Designing a minibinder against a Sphingomonas profundi protein

The target was the carph-isopro domain-containing protein from Sphingomonas profundi, or possibly one domain of it.

Target sequence: MASGLPLFTRFGGIRPMAKTLGEASSNVQDWKRRRRIPTSKQPKVLEIGNRIGLNLTAEDVMFPFPEDRPADHARKPHPDFGDMEPAR

Starting binder sequence: MSEDEAIIEFIKMIEEAIQYIRSFLKSVEKSGGSVSSDDIKYLKFYRKLFKQYRKYLLRILKKRGSDDLESLLKILENIIKTLESIIKKLQ

Predicted starting complex, target first:
């Protein structure tokens, strides 16, 4: 199931994430400010996040804020609307 | 953010990743047969990562041609081939 929440929120915030990853809280805060996980840290974030049950994909780690994904900017999907109309 | 600005930021992200992975791969090749099981997991993650970068870059190239982007695509493909070769040797 895809999540629309920022990666940092899915880990429970800056301090819990830092503790879980064995990183300084200031490092995780910097990642949030830059909106990116350094390439060197991405494998650990994915591995540990999935060890604790977050069901992360590589894209979740590449784009901690889902709105930053390039495909969201290039898209024009008009999927069928599914069950978007409410019953009266 | 404009579409052009989003593409520029994406290219910067790829360039940082390329810089890092070249250094990482040199380190792995210097280790020879001393590669740990963690290194194999990281190699597989990076193979997936760079395949995702290639996928996004191909979408951008389909919408706008660019010699710079074509050159970047060739770099990504060489990195992916190198990662695949190393993973095959270690399995």
């Amino acid at each position: 199931m895809a999540s629309g929440l920022p990666l940092f929120t899915r880990f429970g915030g800056i301090r819990p994430m830092a503790k879980t990853l064995g990183e300084a809280s200031s490092n995780v805060q910097d990642w949030k400010r830059r909106r990116r996980i350094p390439t060197s840290k991405q494998p650990k974030v994915l591995e540990i996040g999935n060890r604790i049950g977050l069901n992360l994909t590589a894209e979740d780690v590449m784009f901690p804020f889902p709105e930053d994904r390039p495909a969201d900017h290039a898209r024009k999907p008009h999927p069928d609307f599914g069950d978007m109309e409410p019953a009266r | 953010m404009s579409e052009d600005e989003a593409i520029i930021e994406f290219i910067k992200m790829i360039e940082e990743a390329i810089q890092y992975i070249r250094s990482f791969l040199k380190s792995v090749e210097k280790s020879g047969g001393s590669v740990s099981s963690d290194d194999i997991k990281y190699l597989k993650f990076y193979r997936k990562l760079f395949k995702q970068y290639r996928k996004y870059l191909l979408r951008i190239l389909k919408k706008r041609g660019s010699d710079d982007l074509e050159s970047l695509l060739k770099i990504l493909e060489n990195i992916i081939k190198t990662l695949e070769s190393i993973i095959k040797k270690l399995q």

Every structure and every statement about binding here came from computation rather than measurement.

Round 1. The starting design, serving as the baseline, received Y to L at position 53, in its second helix. Y53 had rested against the target's M62. For this variant, the predicted strength of binding shrank sharply. No reliable complex could be modelled, which suggested that a hydrophobic side chain alone could not replace tyrosine.

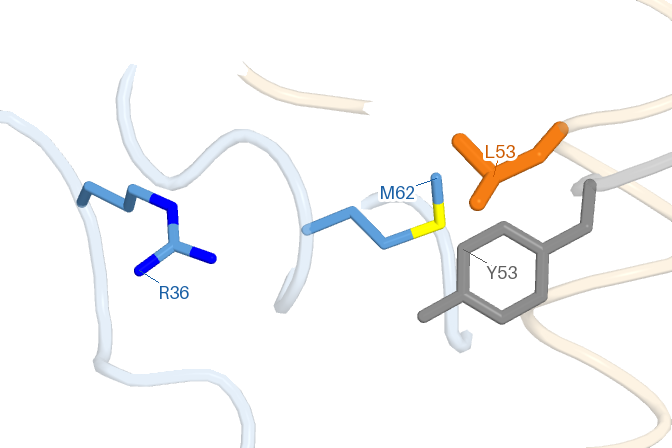
Y to L at binder position 53 near target R36 and M62, with the old side chain gray, the new one orange and target residues blue. Only one of the repeated predictions is pictured each time, with dashes for its possible hydrogen bonds; the discussion ignores those that don't recur across predictions.

Round 2. The substitutions were F to E at position 10, Y to R at 20 and K to P at 63. F10 had contacted the target's F63 and P70, Y20 its T39 and S40, and K63 had grazed its A74. In the baseline, the set seemed highly unfavorable to predicted binding. The binder's placement became uncertain. Trading aromatic rings for charges could have been responsible, as could putting proline in a helix.

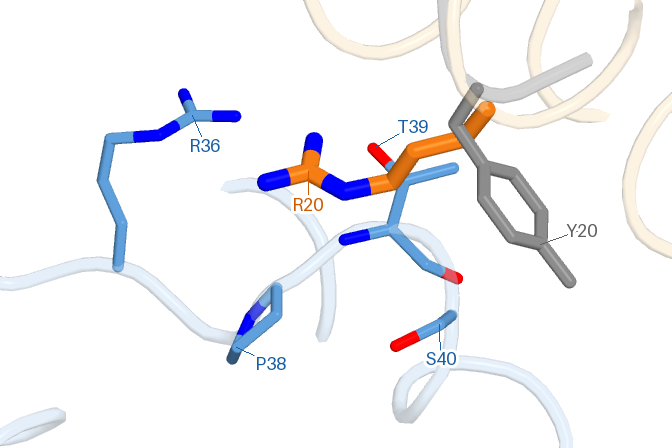
Y to R at binder position 20, with target R36, P38, T39 and S40.

Round 3. M became Y at position 13, in the first helix, where methionine had touched the target's F63. Compared with the baseline, this produced looser predicted binding. Tyrosine met the target's R36 and hydrogen-bonded to Q42 and the M62 backbone, but left F63. The new polar contacts apparently did not make up for a flexible, nonpolar fit.

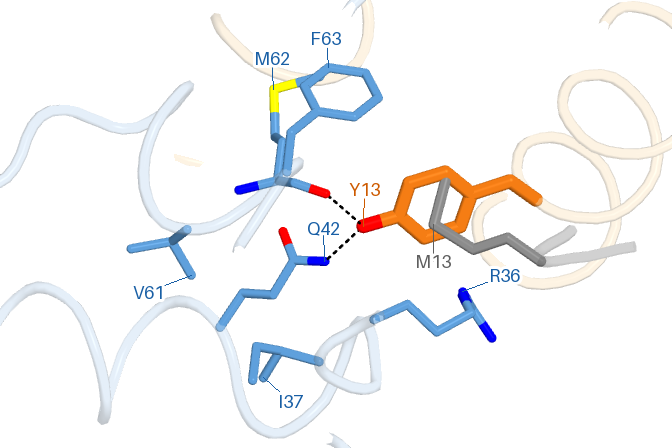
M to Y at binder position 13, with target R36, Q42, M62 and F63.

Round 4. Y became F at position 53, the residue lying against the target's M62. The modelled strength of binding fell steeply, and no dependable complex emerged. Since phenylalanine lacks only the hydroxyl, that group probably mattered, although the contact with M62 did not explain why.

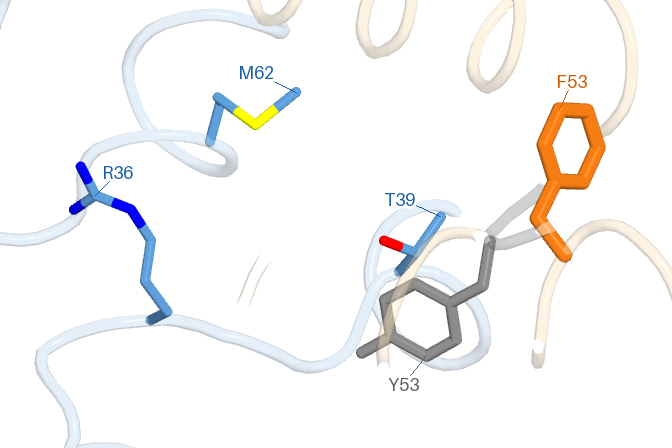
Y to F at binder position 53, with target R36, T39 and M62.

Round 5. The substitutions were M to P at position 1, L to E at 58 and K to Y at 63. M1 and L58 had no lasting target contact, while K63 had brushed the target's A74. Together they appeared favorable to predicted binding, and all three entered the baseline. Y63 lay against the target's H73 and A74, and the binder's Y56 gained contact with M62, while P1 and E58 stayed off the interface. The added packing may have helped, but no single substitution could be credited.

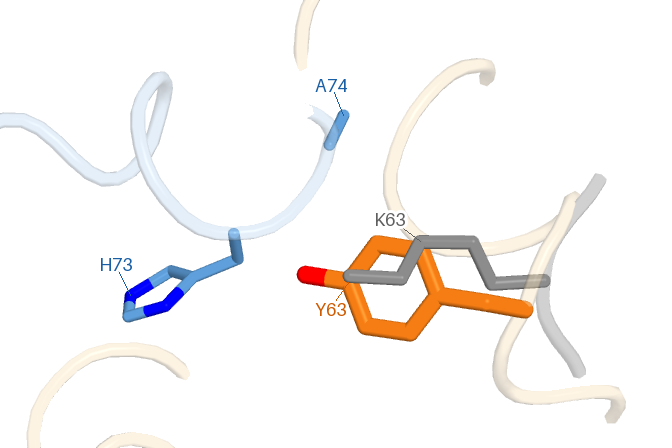
K to Y at binder position 63, with target H73 and A74.

Round 6. E became T at position 3, E became R at 16, and Y became E at 42. E3 had skimmed the target's H73, E16 had hydrogen-bonded to its T39, and Y42 had leaned on its P43. Relative to the baseline, the combination produced much looser computed binding, with no credible binding arrangement. Reversing the charge at 16 near the target's R36 and removing a ring from P43 were both plausible causes.

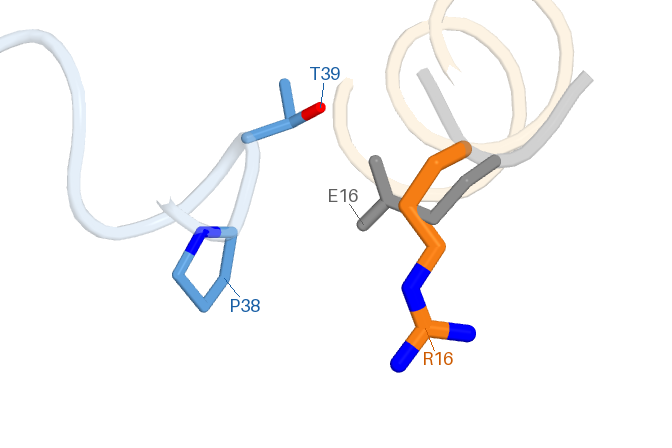
E to R at binder position 16, with target P38 and T39.

Round 7. Y became V at position 63, where the ring had touched the target's H73 and A74. The predicted strength of binding persisted at about the same level, and the baseline kept tyrosine. Valine met the target's P86 and A87 instead, suggesting that this position did not require an aromatic ring.

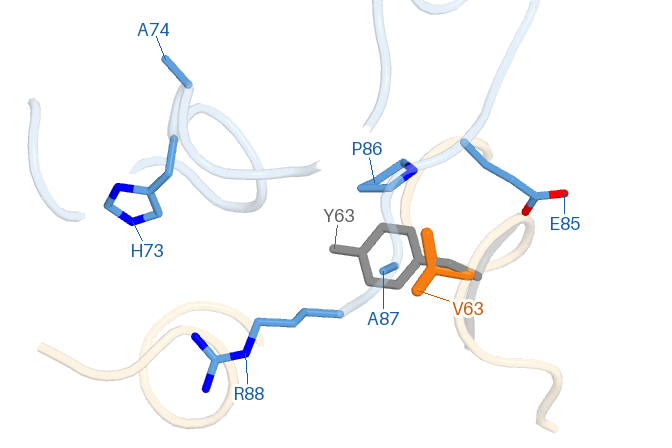
Y to V at binder position 63, with target H73, A74, P86 and A87.

Round 8. The substitutions were E to R at position 16, F to Y at 45 and L to F at 49. On the target, E16 had bonded to T39, F45 had covered Q42, P43 and L46, and L49 had met M62. The trio seemed strongly unfavorable to modelled binding, and the complex could not be predicted reliably. Extra bulk in the second helix might have crowded the interface, but the charge reversal shared with round 6 could also have sufficed.

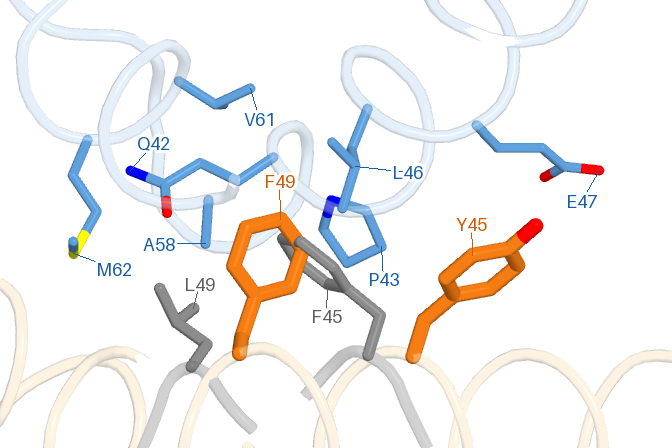
F to Y at binder position 45 and L to F at 49, with target Q42, P43, L46 and M62.

Round 9. E became M at position 16, where glutamate had hydrogen-bonded to the target's T39. Against the baseline, this produced far looser predicted binding and no trustworthy complex. Methionine has similar reach but no carboxylate, so the site probably needed glutamate's hydrogen bonding or its charge.

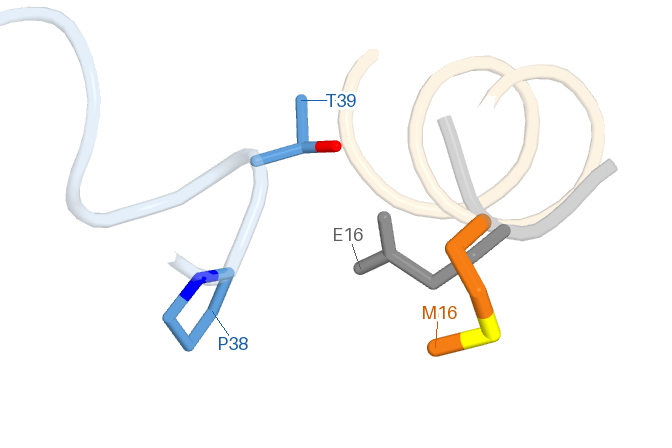
E to M at binder position 16, with target P38 and T39.

Round 10. A became E at position 17, where alanine had sat against the target's T39. The computed strength of binding dropped greatly, and the binder found no well-defined placement. Alanine likely allowed the first helix to approach closely, leaving little room for a longer, charged side chain.

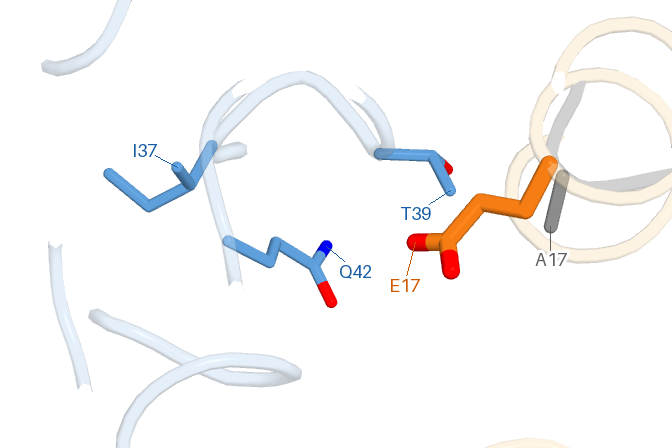
A to E at binder position 17, with target I37, T39 and Q42.

Round 11. E became D at position 3, E became F at 16, and F became A at 45. The old residues had respectively grazed the target's H73, bonded to its T39, and covered its Q42, P43 and L46. The set appeared very unfavorable to predicted binding. D3 made no lasting contact, F16 only brushed T39, and A45 retained P43 and L46. The binder shifted, gaining contacts through its K48 and L49, while its F10 left the target's F63 and P70 and its Y20 left T39. Losing E16 was a likely contributor, given round 9.

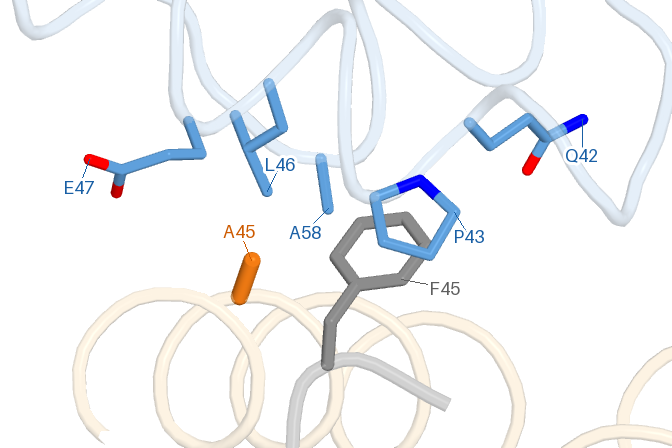
F to A at binder position 45, with target Q42, P43, L46, E47 and A58.

Round 12. E became A at position 9, where glutamate had formed a salt bridge with the target's R36. This produced roughly equivalent predicted binding and was not retained. A9 had no stable target contact. The binder's M13 gained R36, and its A6 took over from Y63 in touching H73. The salt bridge thus seemed dispensable, perhaps because other packing compensated.

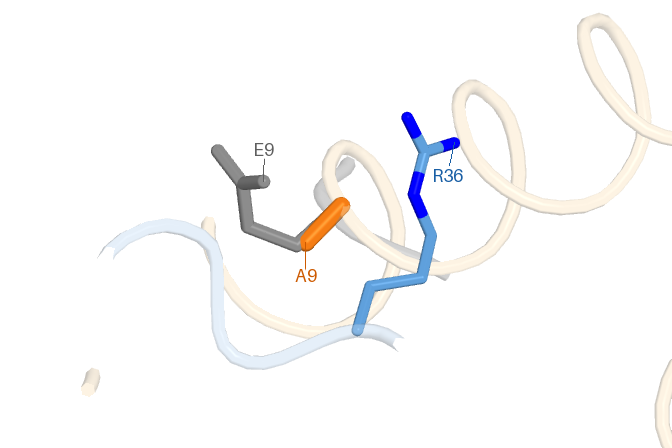
E to A at binder position 9, with target R36.

Round 13. The substitutions were K to E at position 12, E to D at 16 and A to K at 17. K12 had just reached the target's R36, while E16 and A17 had both engaged its T39. The expected strength of binding shrank drastically, with no convincing complex. Aspartate may have been too short or lysine too large, but their effects could not be separated.

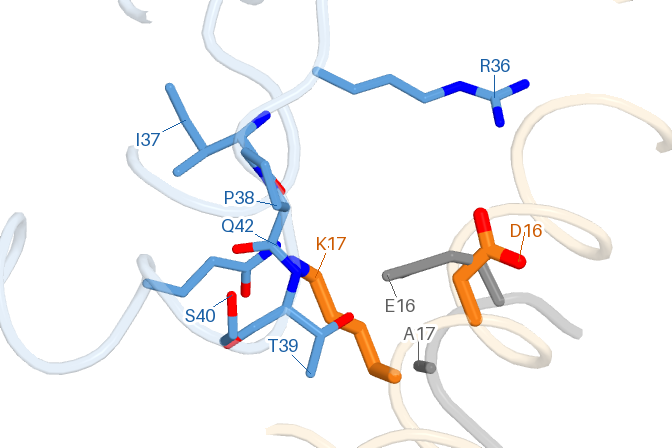
E to D at binder position 16 and A to K at 17, with target R36, T39 and Q42.

Round 14. L became I at position 49, where leucine had contacted the target's M62. The substitution seemed favorable to predicted binding and joined the baseline. Isoleucine still touched M62, while the binder's Y56 lost that contact and its Y63 lost H73. These changes did not explain the gain, though branching nearer the backbone may have fitted the surface better.

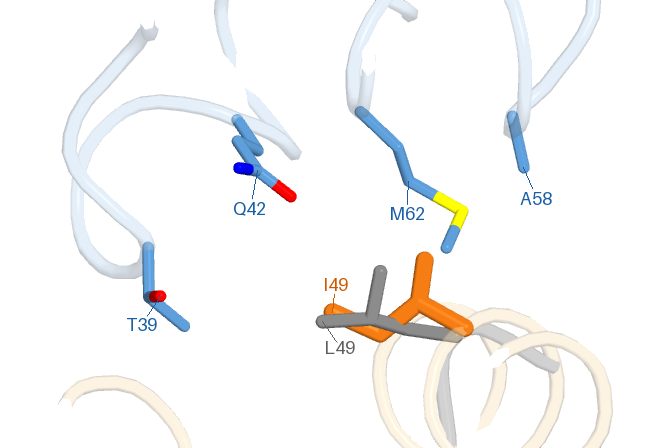
L to I at binder position 49, with target T39, Q42, A58 and M62.

Round 15. K became Q at position 41, where lysine had formed a salt bridge with the target's E47. Compared with the baseline, this produced about equivalent modelled binding, so lysine stayed. Glutamine had no lasting partner, and a backbone hydrogen bond appeared between the binder's M13 and the target's R36. The charge pair apparently added little, as is common where water competes.

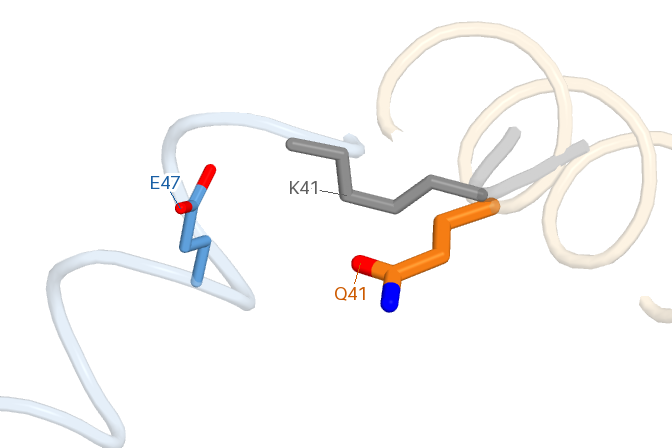
K to Q at binder position 41, with target E47.

Round 16. E became Q at position 3, Y became R at 20, and D became Y at 67, in the third helix. Only Y20 had held steady target contacts, with T39 and S40. The predicted strength of binding declined heavily, and the docking became uncertain. Arginine at 20, also present in round 2, was the likeliest cause, although it was never tested alone.

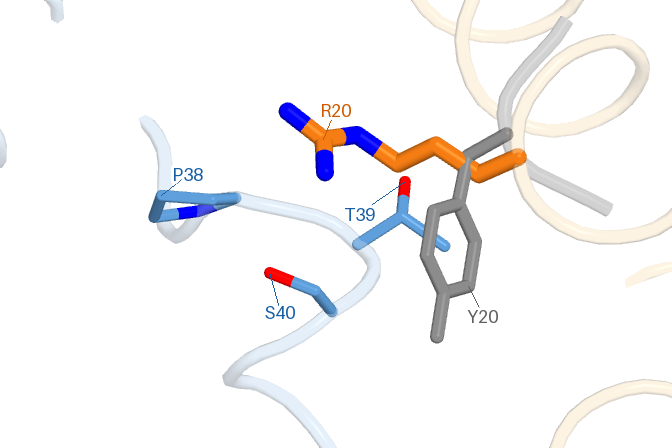
Y to R at binder position 20, with target P38, T39 and S40.

Round 17. F became L at position 45, where the ring had touched the target's Q42, P43, L46 and A58. This appeared favorable to computed binding and was carried into the baseline. Leucine met P43, L46 and E47, and the binder shifted. Its E3 now lay against the target's P70 and A71, hydrogen-bonding to the A71 backbone, while its K48 left A58 and its I49 left M62. A smaller side chain that remained hydrophobic may have let the helices settle more comfortably.

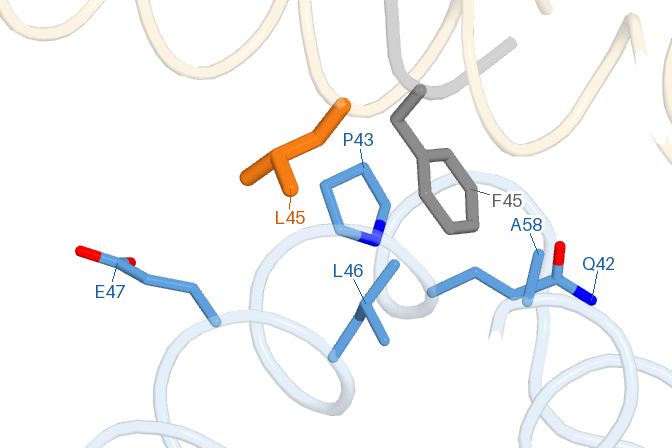
F to L at binder position 45, with target Q42, P43, L46, E47 and A58.

Round 18. M became W at position 13, where methionine now nestled among the target's R36, M62 and F63. This produced much looser predicted binding than the baseline. Tryptophan kept R36 and F63 but lost M62. The binder moved, its E3 and A6 leaving the target's P70 and E3 losing its bond to A71. As with tyrosine, a bulky, rigid ring probably fitted this site poorly.

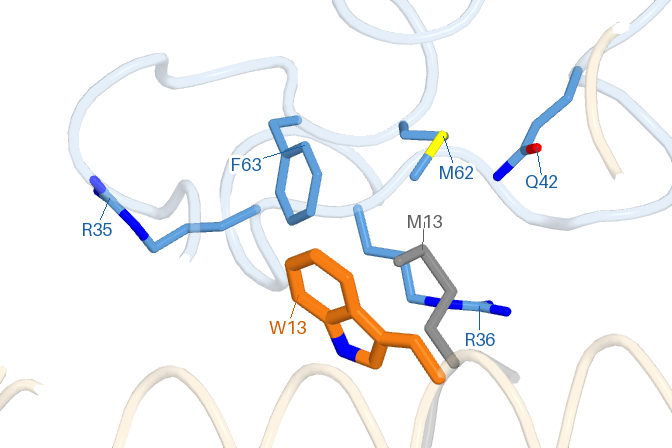
M to W at binder position 13, with target R36, Q42, M62 and F63.

Round 19. The substitutions were A to R at position 6, M to W at 13 and Y to V at 20. On the target, A6 had touched P70, M13 had met R36, M62 and F63, and Y20 had covered T39 and S40. The modelled strength of binding shrank, though less than with tryptophan alone. R6 made no stable contact, W13 lacked F63, and V20 preserved tyrosine's partners. The binder's Y53 gained a hydrogen bond to T39, but its E3 left P70 and A71. Tryptophan probably remained a burden, and the reason for the milder loss was unclear.

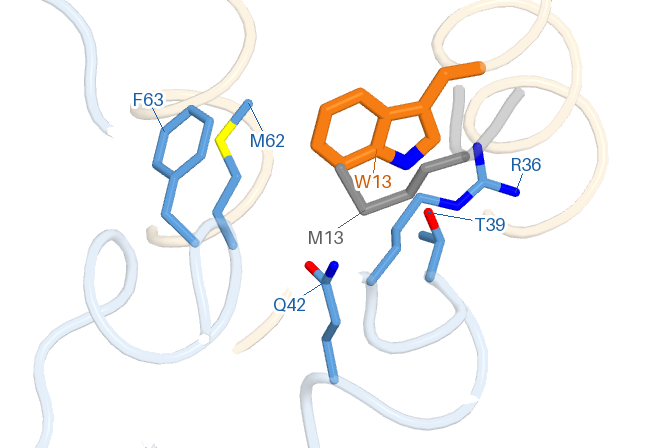
M to W at binder position 13, with target R36, T39, Q42, M62 and F63.

The best design was the baseline from round 17, predicted to bind far better than the start and modelled with a confident interface. It carried M to P at position 1, F to L at 45, L to I at 49, L to E at 58 and K to Y at 63.

Final binder sequence: PSEDEAIIEFIKMIEEAIQYIRSFLKSVEKSGGSVSSDDIKYLKLYRKIFKQYRKYLERILKYRGSDDLESLLKILENIIKTLESIIKKLQ

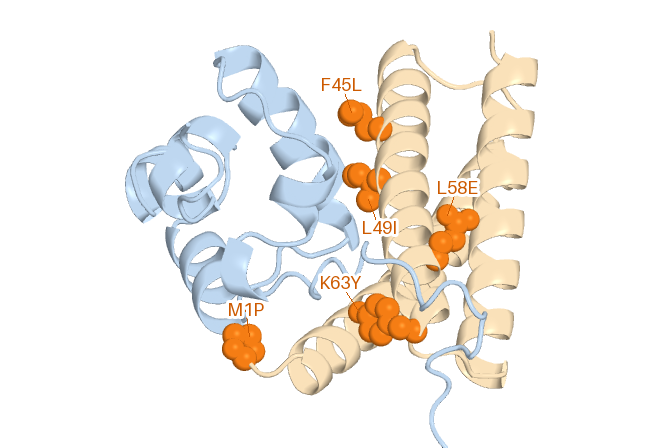
The final complex, with the target pale blue, the binder pale orange and side chains that differ from the start as orange spheres.

The predictions favored a binder whose first two helices covered two areas of the target. Over the target's Q42, P43 and L46, they preferred medium-sized aliphatic side chains, leucine at binder position 45 and isoleucine at 49. Around the target's T39, they favored glutamate at 16, which formed a salt bridge with R36 in the final model, and a small alanine at 17. The binder's Y20, Y42 and Y46 also lined this area, though none was tested alone.

In the area formed by the target's M62, F63 and P70, the predictions favored flexible methionine at binder position 13 and tyrosine at 53, whose final hydrogen bond to the target's Q42 offered a possible reason for needing the hydroxyl. The binder's F10 and Y56 supplied further aromatic packing. Position 63 tolerated valine, and the salt bridges from positions 9 and 41 could each be given up with little predicted change. The substitutions to avoid, by these predictions, were rings at 13, replacement of E16 or Y53, long charged side chains at 17 and, less certainly, arginine at 20.